# Antibody substitutions at the surface of a YwqK family antitoxin

The target is a bacterial antitoxin of the YwqK family, or possibly one domain of it. Its site consists largely of β-strands that mix hydrophobic and polar side chains, with adjoining loops rich in lysine.

Target sequence: MKKVLILIVALSMISCGNNSKEIDLSLLENRSGTFYEKGMDKPFTGKVTAQYPDGQKMLESYWKDGKQEGKQIQYYKDGKPKIEGIFKDGKANGLIKVYDEFGKIIVQEEWRDGVKVKK

The binder is an antibody Fv, numbered sequentially along each chain rather than by an antibody convention.

Starting sequences: VH: EVQLLESGGGLVQPGGSLRLSCAASGFTFSSKDMSWVRQAPGKGLEWVSSIDFIWGSTYYADSVKGRFTISRDNSKNTLYLQMNSLRAEDTAVYYCARTYTFMGVDFYFIDVWGQGTTVTVSS VL: QAVLTQPASLSASPGASASLTCTLRSGLSVGNYSIYWYQQKPGSPPQYLLRYFTDSNKQQGSGVPSRFSGSKDASANAGILLISGLQSEDEADYYCMITQNNRGVFGGGTKLTVL

In silico complex, binder last:
Amino acid sequence: MKKVLILIVALSMISCGNNSKEIDLSLLENRSGTFYEKGMDKPFTGKVTAQYPDGQKMLESYWKDGKQEGKQIQYYKDGKPKIEGIFKDGKANGLIKVYDEFGKIIVQEEWRDGVKVKK
Amino acid sequence: EVQLLESGGGLVQPGGSLRLSCAASGFTFSSKDMSWVRQAPGKGLEWVSSIDFIWGSTYYADSVKGRFTISRDNSKNTLYLQMNSLRAEDTAVYYCARTYTFMGVDFYFIDVWGQGTTVTVSS
Amino acid sequence: QAVLTQPASLSASPGASASLTCTLRSGLSVGNYSIYWYQQKPGSPPQYLLRYFTDSNKQQGSGVPSRFSGSKDASANAGILLISGLQSEDEADYYCMITQNNRGVFGGGTKLTVL
């Protein structure tokens, strides 16, 4: 059990060059707008997740060098998406969708380099 | 049906304290961001405070920072506003609001308002 | 300087149209903002009416009649709420809102009287 955990950590360190580390949201720290894993001196690169108390997925987000990079999804407790968006270098860069509890889109906006597209 | 019902308002002297409650029903409270918005008599709407559902991060208008504390109890489907060091300018109807926010995007939207509870700060 | 400016009052006849303006302060461009509109009847909380960003990016609130619509006047730097076919029940206070720093910034509101 503990030896398996040590092996998993070692493999993660070996593959850190091109692979995403996954941490729980509780381990993510904001240091002046750049995000780090708690106790680490290097900006975080990888996946951040969170769960409701019953284990249902709450959040899935992706990070590069302490900035949001790629997809972020927040979920309702029943597993339906609540908000989803695409990020690049910490800025919204793609489609942002907001849903109600019944799956109806209530906001849909396109963003480019952190600025809402007027079309 | 989605409902937000505020309570705990009343008459209080300057420097006093009140705790507002907002009972939520008809939706999954633990998956929603929440806010307080107030309306002084004969005046417009003013955002007061917000709390997100993921991080539990709290945000405050400059006019209330250090005096007001927003909190939530997901097991009771209840939002709270602790108001300390109350001033005459805090006199208002206080609305509980169901909101949407998204970290990394400058986005804020209120889709449901509560009925309001009245706070009067007067000597 | 107020971020959003609305006229304090507006009067219009039943069956006519009312155009309610929400002007952004100098330094902000209305083209960059979604304009949210809320209706508040006397003794009641505000209710969401609609959001307008562009003609292809807008949303009507649930149950809100189609005679309520949003637009923008770029030359006036203003969002506009249009209410056609005015009915006595449309007499209310109307607030616009934009998002700044992940919070709502409201206009001062317009009291619409239907005479």

All structures and binding effects described here are computed predictions, not measurements. Each candidate is made from and compared with the reference, the best design up to that point.

## Heavy-chain F27K and F107R

Heavy-chain Phe27 in CDR-H1 grazes target Glu101, while Phe107 in CDR-H3 rests against target Val98 and Val107. With both made basic, predicted affinity is far lower. The complex cannot be modelled reliably, so contacts offer no explanation, though a charge beside two valines is plausibly costly. The start remains the reference.

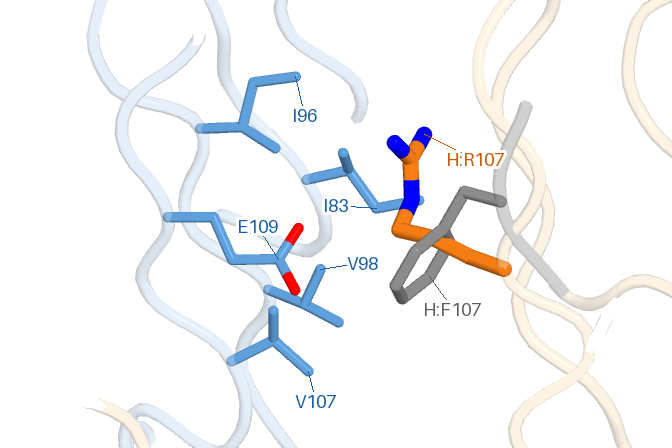
Heavy-chain F107R is shown with the old side chain gray, the new one orange, and target residues including Val98 and Val107 blue. The close-ups each come from a single predicted structure, whose polar contacts are dashed; only those that persist from model to model count as bonds in the text.

## Heavy-chain R98E and light-chain N32D

Heavy-chain Arg98 forms a salt bridge with target Glu101, and light-chain Asn32 in CDR-L1 hydrogen-bonds to target Lys118. The candidate ranks higher and becomes the reference.

Light-chain Asp32 now makes a salt bridge with Lys118, a plausible but unisolated source of the gain. Heavy-chain Glu98 has no lasting contact, and target Glu101 trades its salt bridges with heavy-chain Arg98 and Lys32 for hydrogen bonds with heavy-chain Thr28.

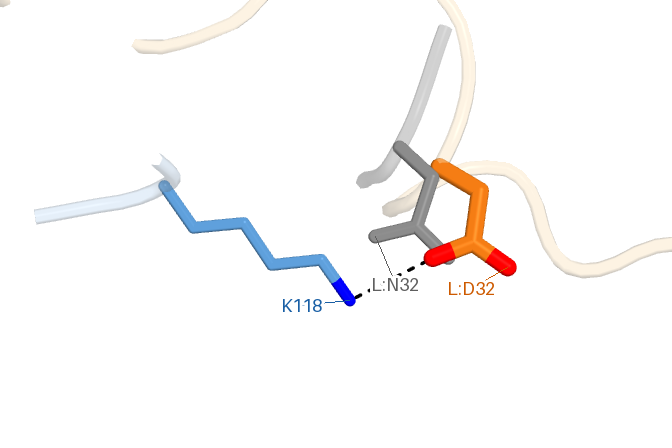
Light-chain N32D is shown beside target Lys118.

## Heavy-chain T28K and S31M

In CDR-H1, Thr28 lies against target Lys77 and hydrogen-bonds to Glu101. Heavy-chain Ser31 touches target Tyr76 and hydrogen-bonds to Tyr52, Lys82 and the Lys77 backbone. The pair is predicted to be strongly deleterious and is dropped.

The new lysine meets target Pro53 instead, and the methionine retains only contact with Tyr52 and a backbone bond to Lys82. The longer side chains probably disrupt a close-fitting polar network.

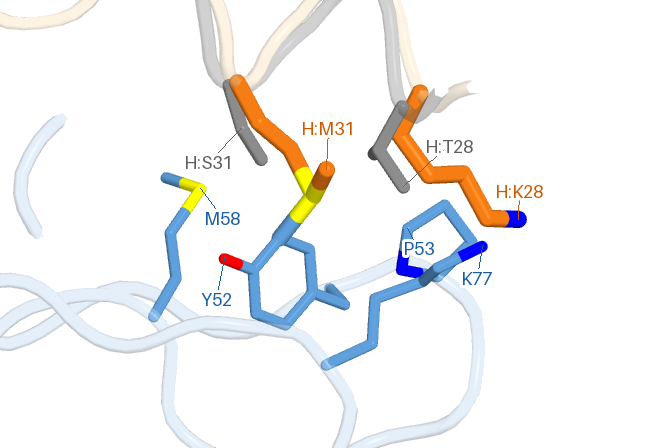
Heavy-chain T28K and S31M appear near target Tyr52, Pro53 and Lys77, with the old binder overlaid on the new pose.

## Heavy-chain Y100D

Tyr100 in CDR-H3 sits among target Lys82, Ile83, Val98 and Ile106. Aspartate here ranks far lower, so tyrosine stays. No dependable structure emerges, but the likely cost is replacing a broad ring with a short acid in a mostly hydrophobic patch, despite the nearby lysine.

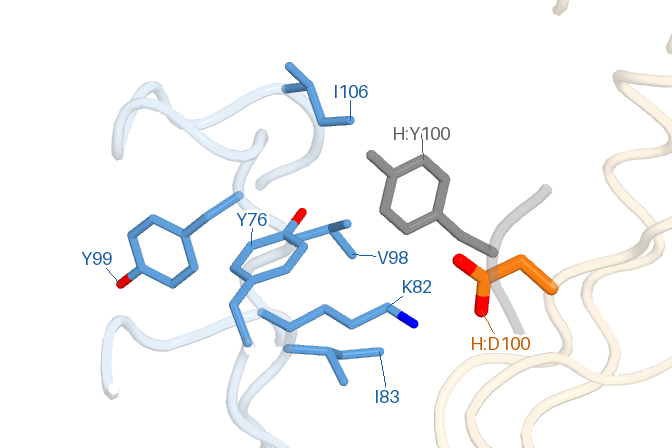
Heavy-chain Y100D is shown with target Lys82, Ile83, Val98 and Ile106.

## Heavy-chain W55H and M103S

Trp55 in CDR-H2 covers target Leu25 and Ser26, while Met103 in CDR-H3 touches target Gln72 and bonds to it through its own backbone. The substitutions are predicted to be neutral, and the reference stands.

Histidine still reaches Leu25, and serine only skims target Gln68 and Phe87. Neither large side chain appears essential.

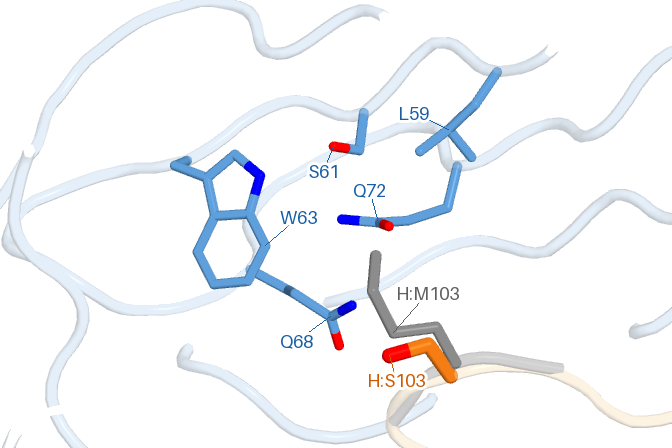
Heavy-chain M103S is shown near target Trp63, Gln68 and Gln72.

## Heavy-chain D106N and light-chain D32E

Heavy-chain Asp106 in CDR-H3 brushes target Trp111, and light-chain Asp32 pairs with target Lys118. The combination is computed to be strongly unfavorable and is not kept.

The asparagine settles against Trp111, but the glutamate loses the salt bridge and merely grazes target Lys116. Heavy-chain Thr28 and Met103 also lose hydrogen bonds. Acid length may matter at light-chain position 32, although either substitution could be responsible.

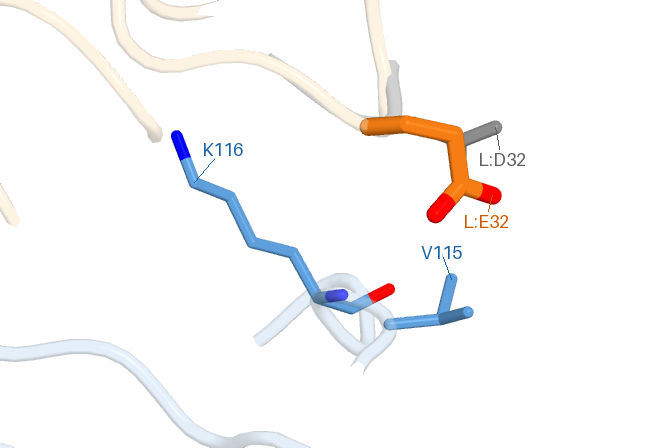
Light-chain D32E appears near target Val115 and Lys116, with the old binder overlaid on the new pose.

## Heavy-chain K32F

Heavy-chain Lys32 in CDR-H1 leans on target Tyr76 and has no salt bridge in the reference. With phenylalanine, predicted affinity is higher, and the substitution is carried forward.

The ring contacts target Tyr76, Lys82 and Glu101. It probably fills this space better while removing a positive charge near Lys82.

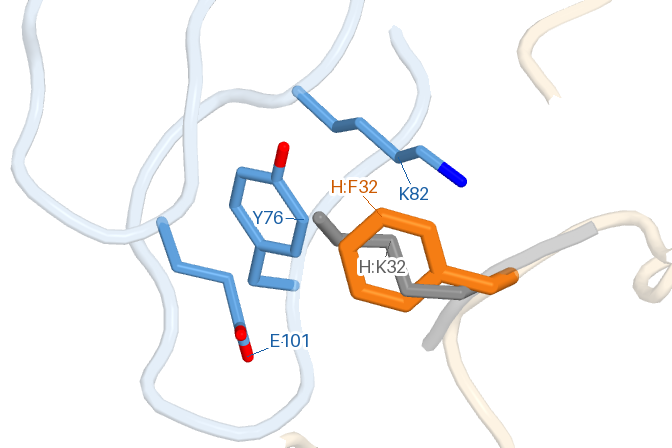
Heavy-chain K32F is shown with target Tyr76, Lys82 and Glu101.

## Heavy-chain S31E and G104F

Heavy-chain Ser31 hydrogen-bonds to target Tyr52, Lys77 and Lys82, while Gly104 in CDR-H3 lightly contacts target Gln68, Phe87 and Gly90. This candidate ranks far lower and is set aside.

The phenylalanine reaches target Phe35, Trp63 and Gln68, but the glutamate lacks the bond to Tyr52, and heavy-chain Thr28 loses its bonds to target Glu101. A larger residue at position 31 may again disturb CDR-H1, though losing glycine could also strain CDR-H3.

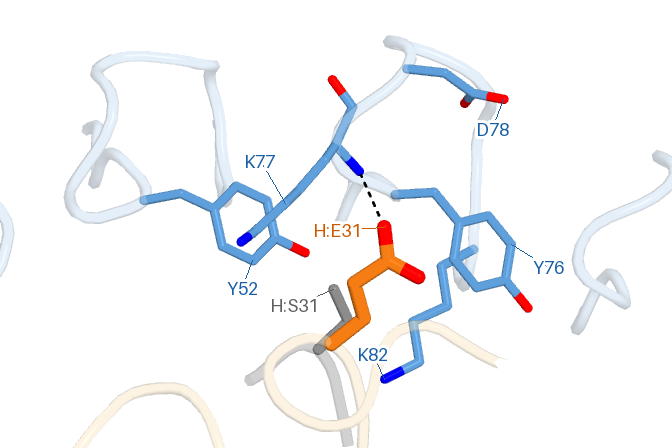
Heavy-chain S31E is shown among target Tyr52, Tyr76, Lys77 and Lys82.

## Heavy-chain F102G and light-chain R51K

Heavy-chain Phe102 in CDR-H3 nestles among target Gln72, Gln74, Ile83, Glu84, Gly85, Phe87 and Ile96. Light-chain Arg51, in the framework, touches target Val107 and forms a salt bridge with Glu109. The pair is predicted to be deleterious, leaving the reference unchanged.

Glycine makes no persistent contact, while lysine keeps the salt bridge but leaves Val107. Lost packing or added loop flexibility could account for the decline.

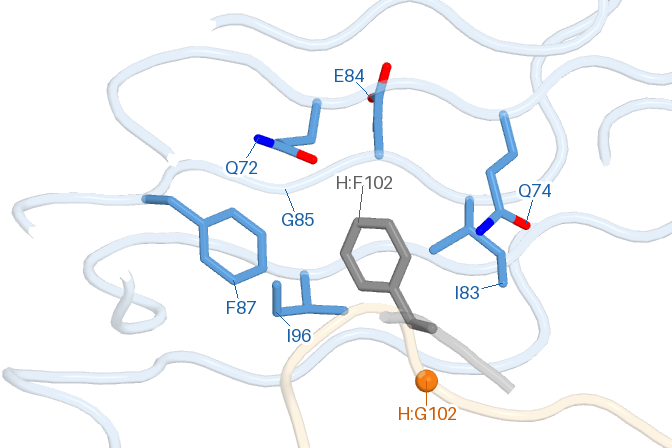
Heavy-chain F102G is shown with target Gln72, Gln74, Ile83, Phe87 and Ile96.

## Heavy-chain W55R and E98R

Heavy-chain Trp55 lies against target Leu25 and Phe35, while heavy-chain Glu98 has no stable partner on the target. Two arginines are computed to be favorable, and this candidate becomes the reference.

Arg55 stays against Leu25 and adds a hydrogen bond to its backbone. The restored Arg98 only just reaches target Glu101, and heavy-chain Thr101 gains a backbone bond to target Gln74. The new bonds may help, as may removing an acid near Glu101.

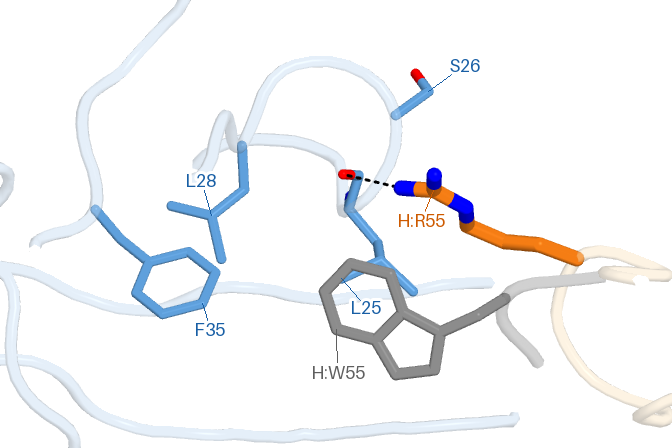
Heavy-chain W55R is shown beside target Leu25, Ser26, Leu28 and Phe35.

## Heavy-chain F32Y and light-chain G31D

Heavy-chain Phe32 contacts target Tyr76, Lys82 and Glu101, and light-chain Gly31 in CDR-L1 skims target Lys118. Predicted affinity is about the same, so neither substitution is retained.

Tyrosine preserves the ring contacts and hydrogen-bonds to Glu101, while aspartate rests against Lys118. These polar additions may only repay the cost of shedding water.

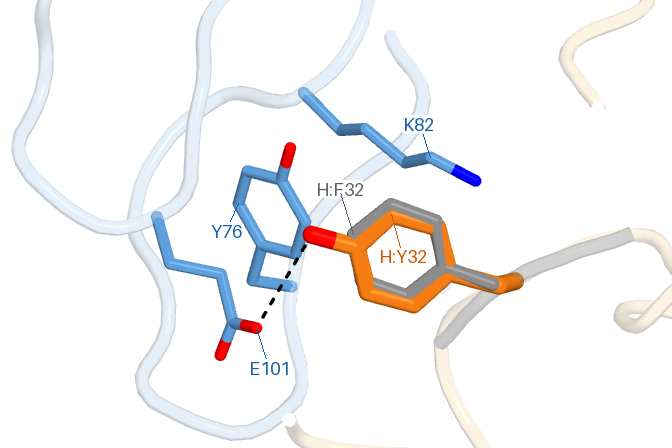
Heavy-chain F32Y is shown with target Tyr76, Lys82 and Glu101.

## Heavy-chain S30G and light-chain S56Y

Heavy-chain Ser30 in CDR-H1 has marginal contact with target Tyr52 and Lys77, as does light-chain Ser56 in CDR-L2 with target Lys119. The candidate ranks about level with the reference, which stays.

Glycine still brushes Tyr52, and tyrosine lies along Lys119, while light-chain Ser34 loses its bond to target Glu109. Both substituted positions seem peripheral.

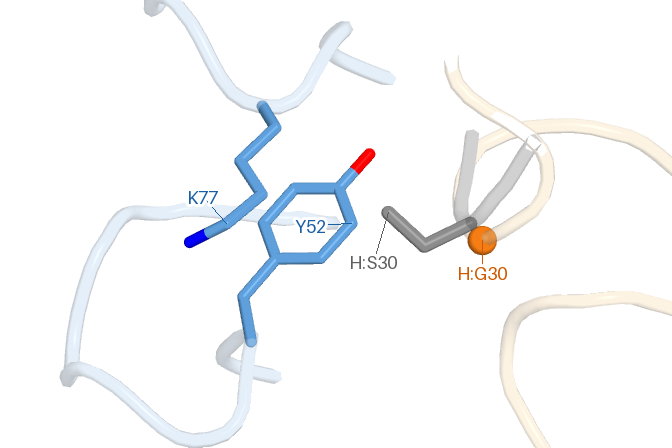
Heavy-chain S30G is shown near target Tyr52 and Lys77.

## Heavy-chain F53Y and light-chain T54S

Heavy-chain Phe53 in CDR-H2 sits against target Tyr52, Met58, Gln74 and Lys82, and light-chain Thr54 in CDR-L2 touches target Lys118. The pair is predicted to be neutral and is not adopted.

Tyrosine gives up Gln74 but bonds to the target Tyr75 backbone, while serine leaves Lys118 and grazes Lys119. Small gains and losses probably cancel.

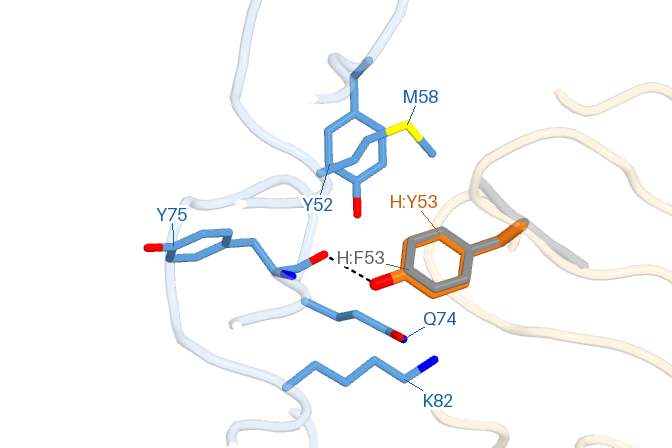
Heavy-chain F53Y is shown with target Tyr52, Met58, Gln74, Tyr75 and Lys82.

## Heavy-chain G26L and F107W

Gly26 in CDR-H1 is just within reach of target Glu101, and heavy-chain Phe107 rests on target Val98. Predicted affinity is essentially unchanged, and the reference holds.

Leucine finds no regular partner. Tryptophan keeps Val98 and hydrogen-bonds to target Glu109, but heavy-chain Tyr100 loses target Ile83 and Ile106, and light-chain Ser34 loses its Glu109 bond. The larger ring seems to fit at its neighbours' expense.

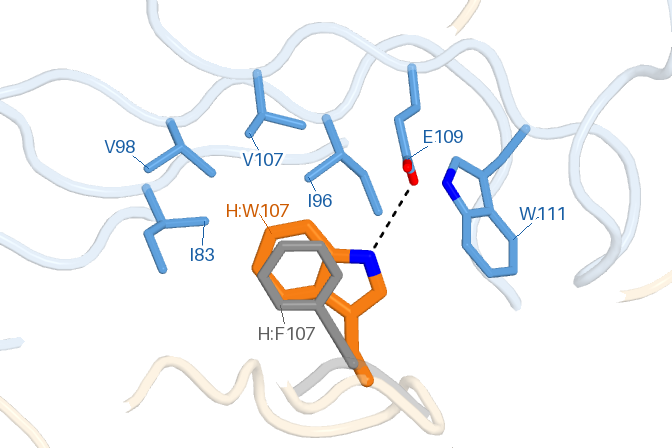
Heavy-chain F107W is shown near target Ile83, Val98 and Glu109.

## Heavy-chain S30E and F102S

Heavy-chain Ser30 lightly touches target Tyr52 and Lys77, while heavy-chain Phe102 covers the target patch around Ile83, Phe87 and Ile96. The candidate ranks about the same and is not carried forward.

Serine keeps only Ile83, but glutamate forms a salt bridge with Lys77, and heavy-chain Arg98 regains one with target Glu101. These may offset the missing ring, or Phe102 may matter less than its contacts suggest.

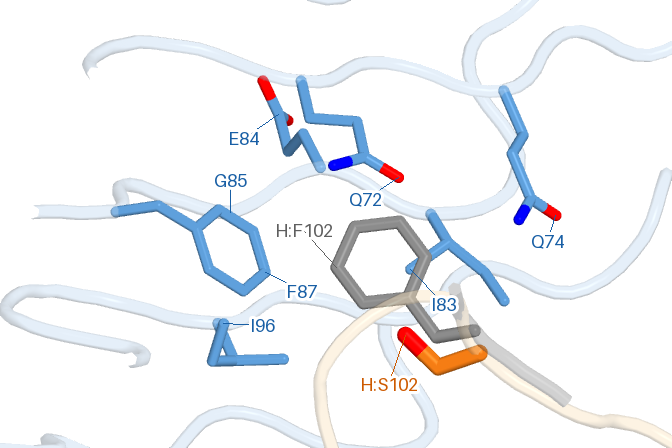
Heavy-chain F102S is shown with target Gln74, Ile83, Phe87 and Ile96.

## Heavy-chain T101N

Thr101 in CDR-H3 hydrogen-bonds through its backbone to target Gln74. Asparagine is computed to be neutral, and threonine stays. The bond persists, presumably because it depends little on the side chain.

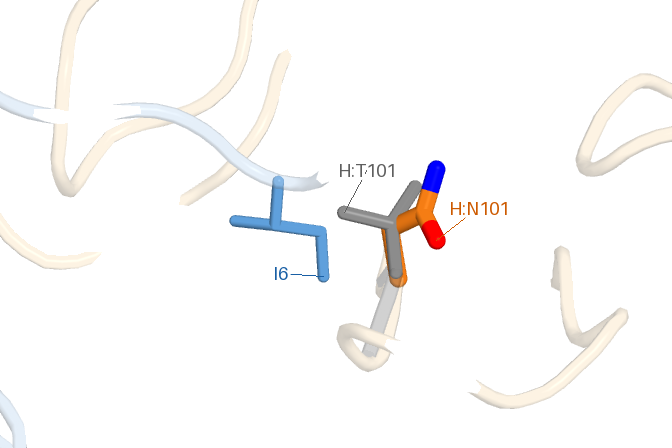
Heavy-chain T101N is shown with target Ile6.

## Heavy-chain K32F and W55R with light-chain N32D

The best design carries these three substitutions, with heavy-chain Arg98 as in the start. It ranks far higher than the starting design, and its interface is predicted with confidence.

Final sequences: VH: EVQLLESGGGLVQPGGSLRLSCAASGFTFSSFDMSWVRQAPGKGLEWVSSIDFIRGSTYYADSVKGRFTISRDNSKNTLYLQMNSLRAEDTAVYYCARTYTFMGVDFYFIDVWGQGTTVTVSS VL: QAVLTQPASLSASPGASASLTCTLRSGLSVGDYSIYWYQQKPGSPPQYLLRYFTDSNKQQGSGVPSRFSGSKDASANAGILLISGLQSEDEADYYCMITQNNRGVFGGGTKLTVL

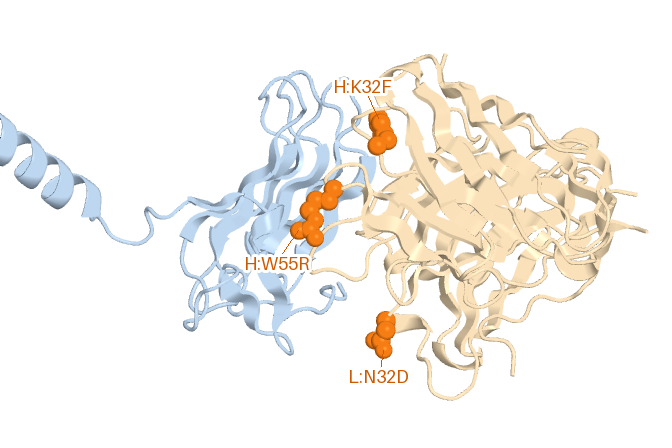
The whole complex shows the target in pale blue, the binder in pale orange, and side chains that differ from the start as orange spheres.

## What the predictions favor

On the target's hydrophobic strands, the predictions favor aromatic residues in CDR-H3. The clearest case is heavy-chain Tyr100 against target Ile83, Val98 and Ile106, with phenylalanine or tryptophan alongside at heavy-chain 107. Heavy-chain Phe102 makes broad contact but can be replaced in at least one combination.

Around target Tyr52, Tyr76, Lys82 and Glu101, they favor an aromatic ring at heavy-chain 32 and apparently small hydrogen-bonding residues at 28 and 31. Paired substitutions also support light-chain Asp32 opposite target Lys118, and heavy-chain Arg55 at target Leu25 together with heavy-chain Arg98.

The predictions argue against aspartate at heavy-chain 100. Less certainly, because these substitutions come in pairs, they argue against arginine at heavy-chain 107, long side chains at heavy-chain 28 and 31, and glutamate at light-chain 32. An added contact or hydrogen bond does not by itself ensure higher predicted affinity.